Researcher: The target is a NIPSNAP domain-containing protein from the TACK group, with the sequence MTVFIVRTYVVKPDKLKEHNEWGKKLVALMKKQPRLFRGAKSMRVLSHKYGGKVGGFTAMWKFDSLADAEQWERGFVEVKESAELRAAFLSLIVPGSYSECIWEPVRTVNRKPKKPYTR

The starting design is a 70-residue minibinder: SARFSLYGLLWFIIGWIVFSKMSPEKKAEFRARYESLLRRLDEARAAGDQEAKAQLRQEMQQVLNEVQAQ

Backbone model:
Amino acid sequence: MTVFIVRTYVVKPDKLKEHNEWGKKLVALMKKQPRLFRGAKSMRVLSHKYGGKVGGFTAMWKFDSLADAEQWERGFVEVKESAELRAAFLSLIVPGSYSECIWEPVRTVNRKPKKPYTR
Amino acid sequence: SARFSLYGLLWFIIGWIVFSKMSPEKKAEFRARYESLLRRLDEARAAGDQEAKAQLRQEMQQVLNEVQAQ
Repeated sequence: MTVFIVRTYVVKPDKLKEHNEWGKKLVALMKKQPRLFRGAKSMRVLSHKYGGKVGGFTAMWKFDSLADAEQWERGFVEVKESAELRAAFLSLIVPGSYSECIWEPVRTVNRKPKKPYTR
Repeated sequence: SARFSLYGLLWFIIGWIVFSKMSPEKKAEFRARYESLLRRLDEARAAGDQEAKAQLRQEMQQVLNEVQAQ
């Protein structure tokens, strides 16, 4: 079952440029060492333009299963190559603003093309 | 309904240990607690022990709060 790791946070107002540079470093790591991101099918980072939180961002990471998502996060904990990037991230966000959820698609809306209804 | 990956909490615990200006002695103390939490979470996941996971979530949140207070 497809799942998404959904991380929502608020960037400190005076750190928006640094957050952009941090995002570039993340993308560079994904290109340089793609095996560290094996299992992650896609990643998107969305700025909260209207609604949400002022200065808020949501990162969504797609996986084929809950097990794949947990395995990826577990493996990433020990990855030395990302340790500085993970530490730098915390300095950019408002303390206490971070949340992490795992979401599933709603099957009635996010399904593959319908199977024939023969029953 | 929201589900939490407890490994995400460990990301932040180790990140704050590395980033903070605490003494080397304090960093070693928090790193030992982090390594214990990681091992125990690995064991709870392997055992499918949901009660152990719930307890560990509370402990991880407490350690994160303590590290952030440094």

Where is the site?

Modeller: It spans a helical face of the target, including Glu70, Arg74, Phe76, Val77, Arg86 and Ala87, and reaches loop residue Tyr98 and the strand carrying Glu100. The starting binder has no reliable placement there. All structures and binding effects here are computed, and none has been tested experimentally.

Researcher: What does F19A/R31E do, in the binder's first and second helices?

Modeller: Predicted affinity is much higher, and this mutant becomes the baseline. The binder now settles into place, with Ala19 against the target's Ala87, while Glu31 makes no lasting contact. Phenylalanine may have been too bulky at 19, but the swaps come together, so neither can take the credit.

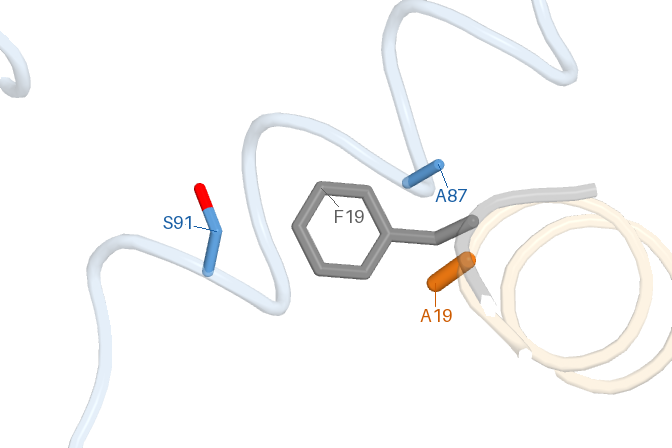
F19A beside target Ala87 and Ser91, with the old side chain gray, the new one orange and target residues blue. Only one of the repeated predictions is pictured each time, with dashes for its possible hydrogen bonds; the text counts only contacts that most of the models share.

Researcher: And F12H, in the first helix?

Modeller: It is predicted to bind better, so His12 joins the baseline. Phe12 lay against the target's Arg86, Leu90 and Tyr98, whereas histidine hydrogen-bonds to Arg86. A ring with a polar nitrogen seems to suit this partly charged spot.

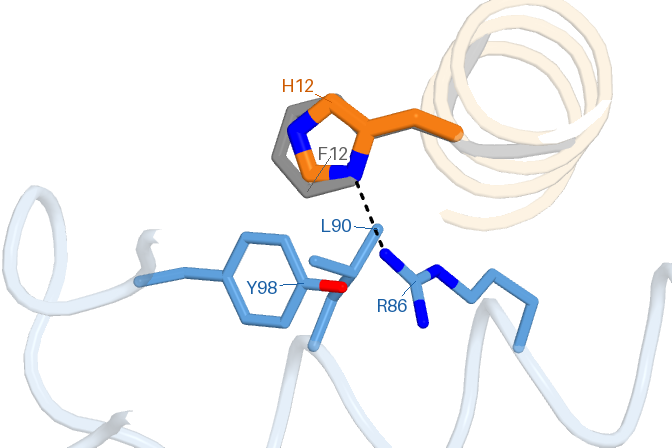
F12H with target Arg86, Leu90 and Tyr98.

Researcher: What about W11D, next door?

Modeller: By the model, it is far less likely to bind, and has no reliable placement. Trp11 rests against the target's Phe76, Ser82 and Arg86 and hydrogen-bonds to Ser82, including its backbone. Small, charged aspartate probably cannot replace that broad ring.

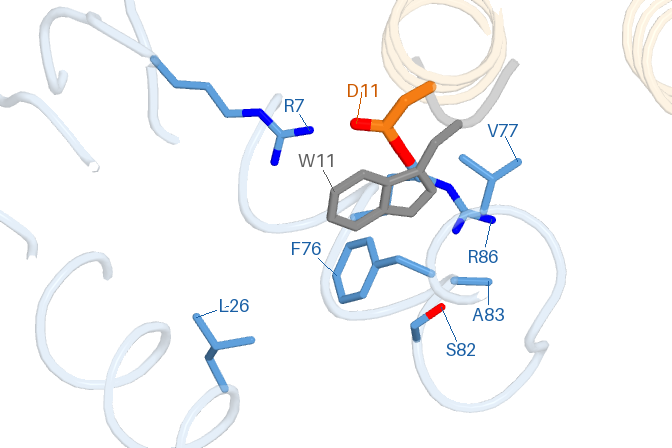
W11D with target residues including Phe76, Ser82 and Arg86.

Researcher: How does H12Q fare?

Modeller: Predicted affinity is much lower. Histidine's hydrogen bond to the target's Arg86 gives way to an uncertain complex. Glutamine can hydrogen-bond too, so the flat ring shared by histidine and phenylalanine may matter.

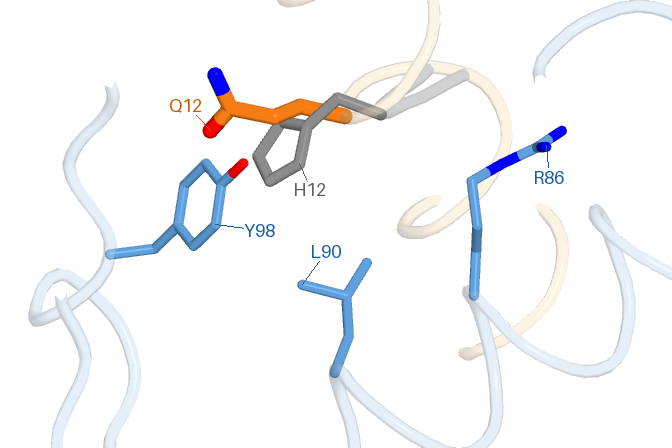
H12Q with target Arg86, Leu90 and Tyr98.

Researcher: What happens with Y34R, in the second helix?

Modeller: That mutant is predicted to bind far worse. Both side chains only graze the target's Val77. Elsewhere, the binder's Tyr7 loses Val77, Ile14 gains it, and Arg45 moves away from the target's similarly charged Arg74. Tyr34 may help position the helices, but these shifts don't clearly explain so large a drop.

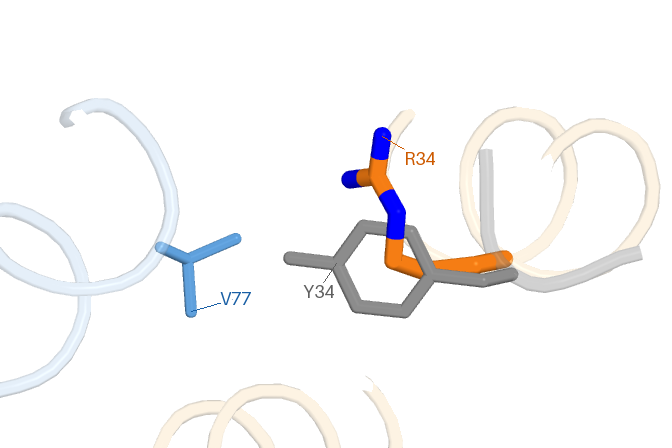
Y34R beside target Val77.

Researcher: And Y7V/W11E, both in the first helix?

Modeller: Binding is far less likely, by the model, and the binder's position becomes uncertain. Its Tyr7 lay across the target's Glu70, Glu73, Arg74 and Val77, and its Trp11 against Phe76, Ser82 and Arg86. Two large rings go at once, so their effects cannot be separated.

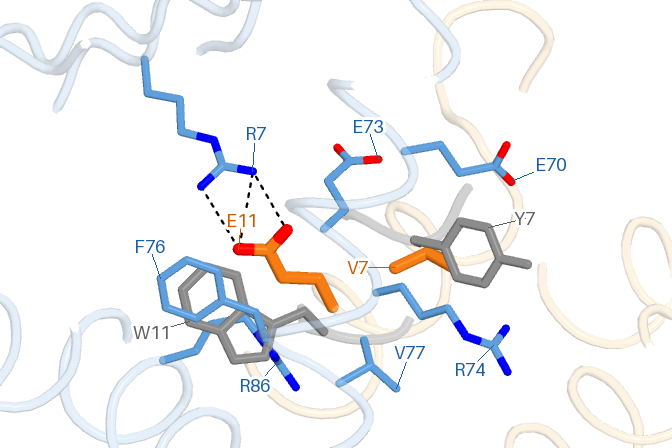
Y7V/W11E with target residues including Glu73, Arg74, Phe76 and Arg86.

Researcher: What does W11Y give?

Modeller: Predicted affinity is lower. Tyrosine keeps tryptophan's contacts with the target's Phe76, Ser82 and Arg86, and the hydrogen bond to Ser82's backbone, but loses the other bond to that serine. It appears to be only a partial substitute.

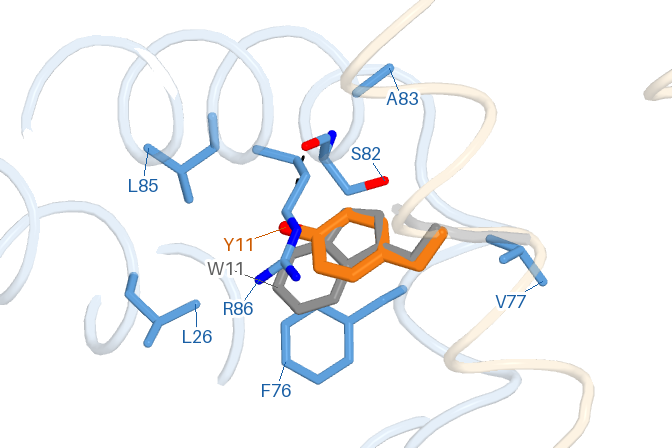
W11Y with target residues including Phe76, Ser82 and Arg86.

Researcher: How about A19E?

Modeller: It is predicted to bind much worse. Ala19 sat against the target's Ala87, and with glutamate the model cannot settle on a complex. Given that the Phe19 design was also unplaced, this nonpolar spot may have room only for something small.

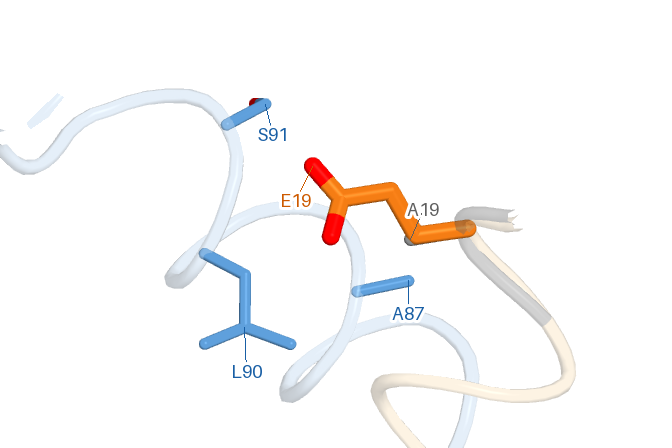
A19E with target Ala87, Leu90 and Ser91.

Researcher: What of K53F, in the third helix?

Modeller: Predicted affinity is far lower, with no dependable binding arrangement. Lys53 only brushes the target's Glu70. Losing a positive charge near that acid could hurt, although so light a contact hardly accounts for the result.

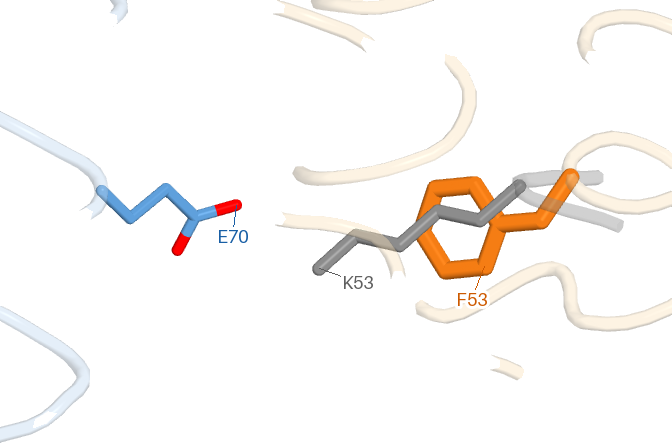
K53F beside target Glu70.

Researcher: And G8I, in the first helix?

Modeller: The model makes this mutant much less likely to bind and cannot place it. Gly8 just reaches the target's Glu73. Glycine has no side chain, so branched isoleucine may block the helix's close approach.

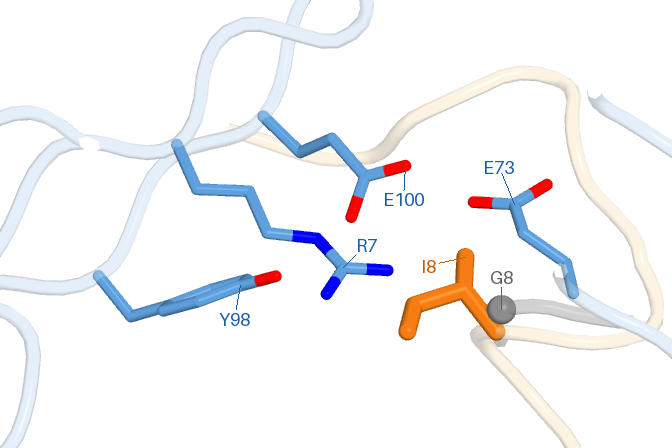
G8I with target Arg7, Glu73, Tyr98 and Glu100.

Researcher: What does W11F do?

Modeller: It is predicted to bind far worse, with no stable placement. Phenylalanine is aromatic but cannot make Trp11's hydrogen bonds to the target's Ser82. Since tyrosine keeps one and loses less ground, the position seems to need both a large ring and a hydrogen-bond donor.

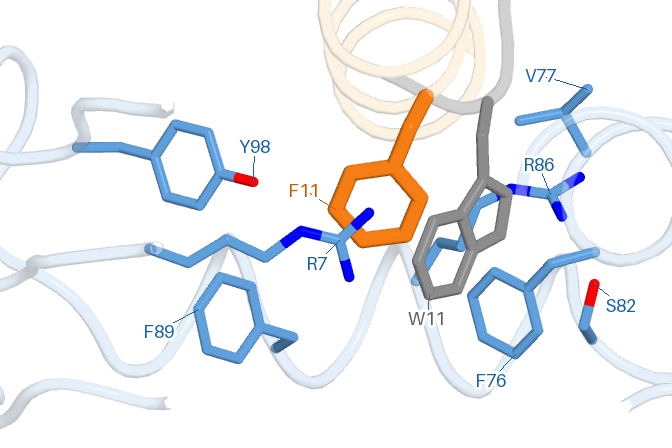
W11F with target residues including Phe76, Ser82 and Arg86.

Researcher: And R3I, in the binder's N-terminal loop?

Modeller: Predicted affinity is higher, and Ile3 enters the baseline. Arg3 had no consistent partner, while isoleucine nestles against the target's Tyr98 and Glu100. The binder's Ser1 now hydrogen-bonds to Tyr98's backbone, and its Ala2 and Phe4 pair backbone to backbone with Glu100, though Val18 loses touch with the target's Ala83. Isoleucine favors extended chains, which may help this segment line up along the target's strand.

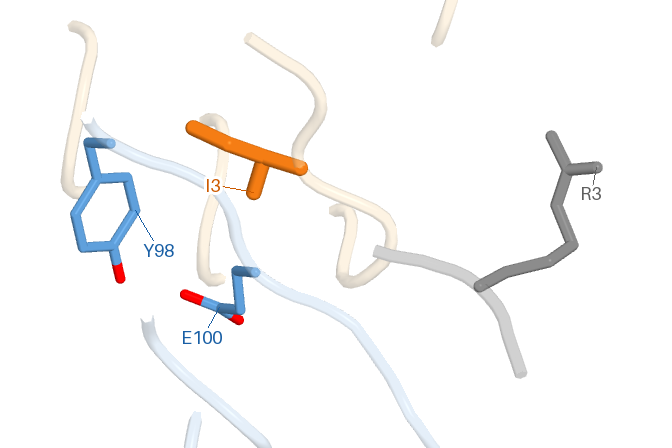
R3I with target Tyr98 and Glu100, the old binder laid onto the new pose.

Researcher: What about E35R, in the second helix?

Modeller: Predicted affinity is essentially unchanged, and the baseline keeps Glu35. Neither side chain holds a contact with the target, which probably explains why reversing the charge matters so little.

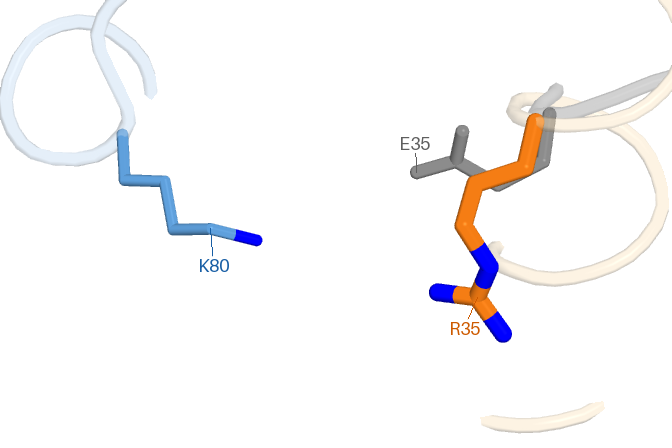
E35R with target Lys80.

Researcher: How does A2H/V18A, in the loop and first helix, turn out?

Modeller: It is much less likely to bind, by the model, and loses its defined position. Ala2 paired with the backbone of the target's Glu100, and Val18 leaned on Glu84 and Ala87. Histidine might disturb the pairing, or alanine might leave a gap; either could be responsible.

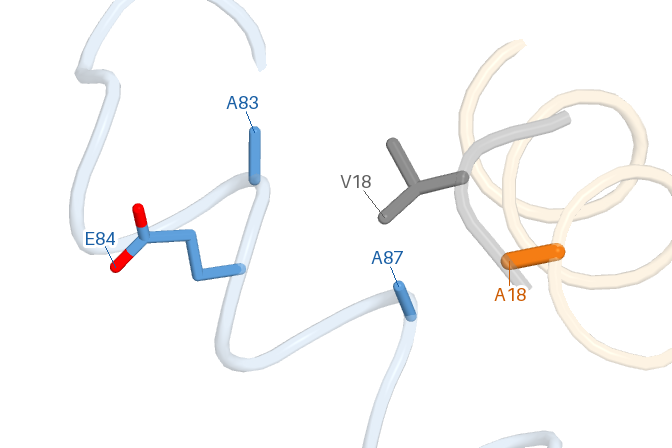
V18A with target Ala83, Glu84 and Ala87.

Researcher: And Y7K/R45E, across the first two helices?

Modeller: Predicted affinity is much lower, and the complex is unresolved. Besides removing the binder's Tyr7 ring, this reverses the charge of its Arg45, which formed a salt bridge with the target's Glu70 and a hydrogen bond to Gln71. Glutamate could repel Glu70, even though it removes a positive charge near the target's Arg74. The pair cannot show which swap costs more.

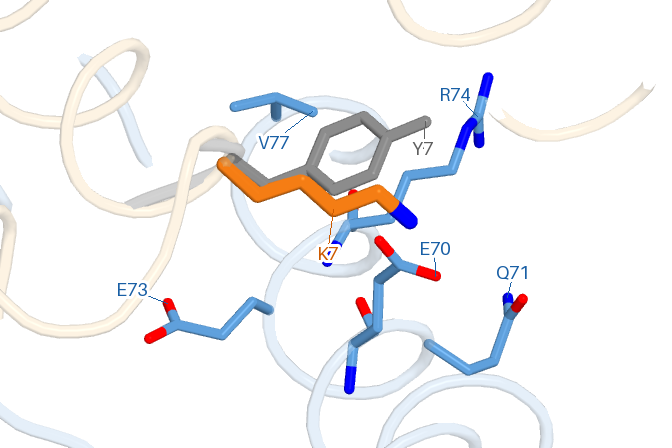
Y7K with target residues including Glu70, Glu73 and Arg74, the mutant laid onto the earlier design's pose.

Researcher: What about Y7D alone?

Modeller: It is predicted to bind far worse, again without a clear placement. Tyrosine spanned the target's Glu70, Glu73, Arg74 and Val77, while aspartate is short and brings negative charge near both glutamates. Valine and lysine at 7 also appear in weaker mutants, so the lost ring is a plausible common cause.

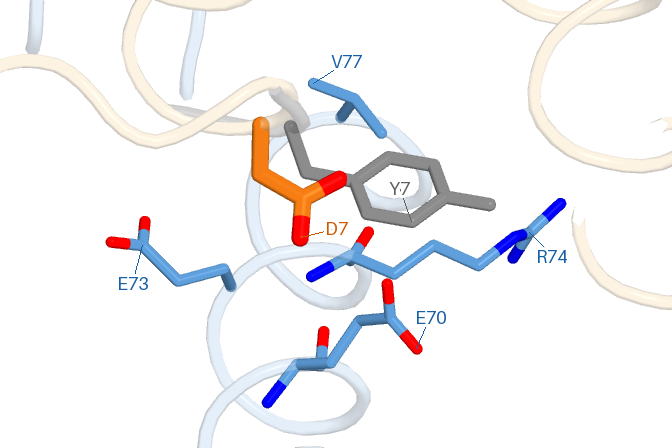
Y7D with target Glu70, Glu73, Arg74 and Val77, the mutant laid onto the earlier design's pose.

Researcher: And V18E?

Modeller: By the model, binding is far less likely. Val18 fitted against the target's Glu84 and Ala87, and the mutant finds no convincing position. Glutamate probably gives up that nonpolar fit and repels Glu84.

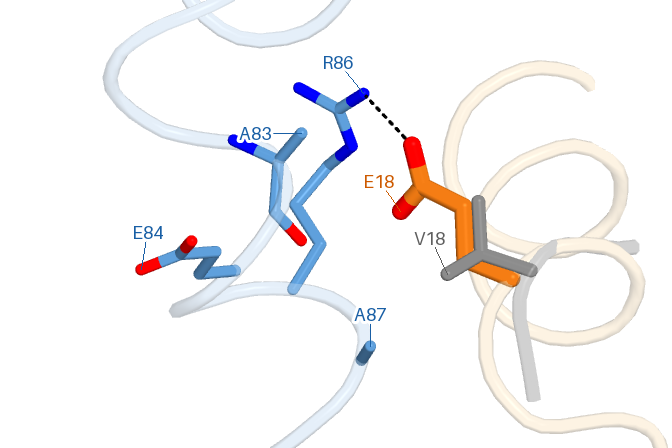
V18E with target Ala83, Glu84, Arg86 and Ala87.

Researcher: Which design is best overall?

Modeller: The one carrying R3I/F12H/F19A/R31E, which has a confidently modelled interface and is predicted to bind far better than the start: SAIFSLYGLLWHIIGWIVASKMSPEKKAEFEARYESLLRRLDEARAAGDQEAKAQLRQEMQQVLNEVQAQ

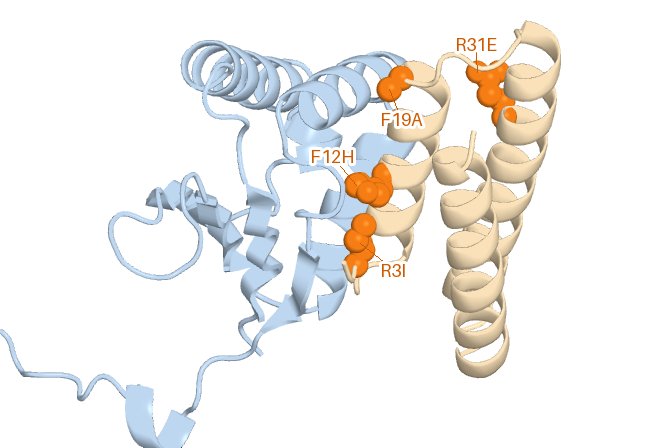
The final complex, with the target pale blue, the binder pale orange and side chains that differ from the start as orange spheres.

Researcher: So what does this target want from a binder?

Modeller: The predictions favor a first helix with tryptophan at 11 against the target's Phe76, Ser82 and Arg86, tyrosine at 7 over Glu73 and Val77, and histidine at 12 bonding to Arg86. They favor glycine at 8, and compact nonpolar Val18 and Ala19 facing the target's Ala87. Isoleucine at 3 appears to help the binder's N-terminus pair with the target's strand at Glu100.

Around that core, the best model has salt bridges from the binder's Arg45 and Lys53 to the target's Glu70, and from its Asp42 to the target's Arg74, though their separate worth is unclear. The predictions argue against acids at binder positions 7, 11, 18 and 19, smaller rings at 11, glutamine at 12 and bulk at 8. They also favor keeping Tyr34 and Lys53, where even a light contact does not mean the residue can be freely replaced.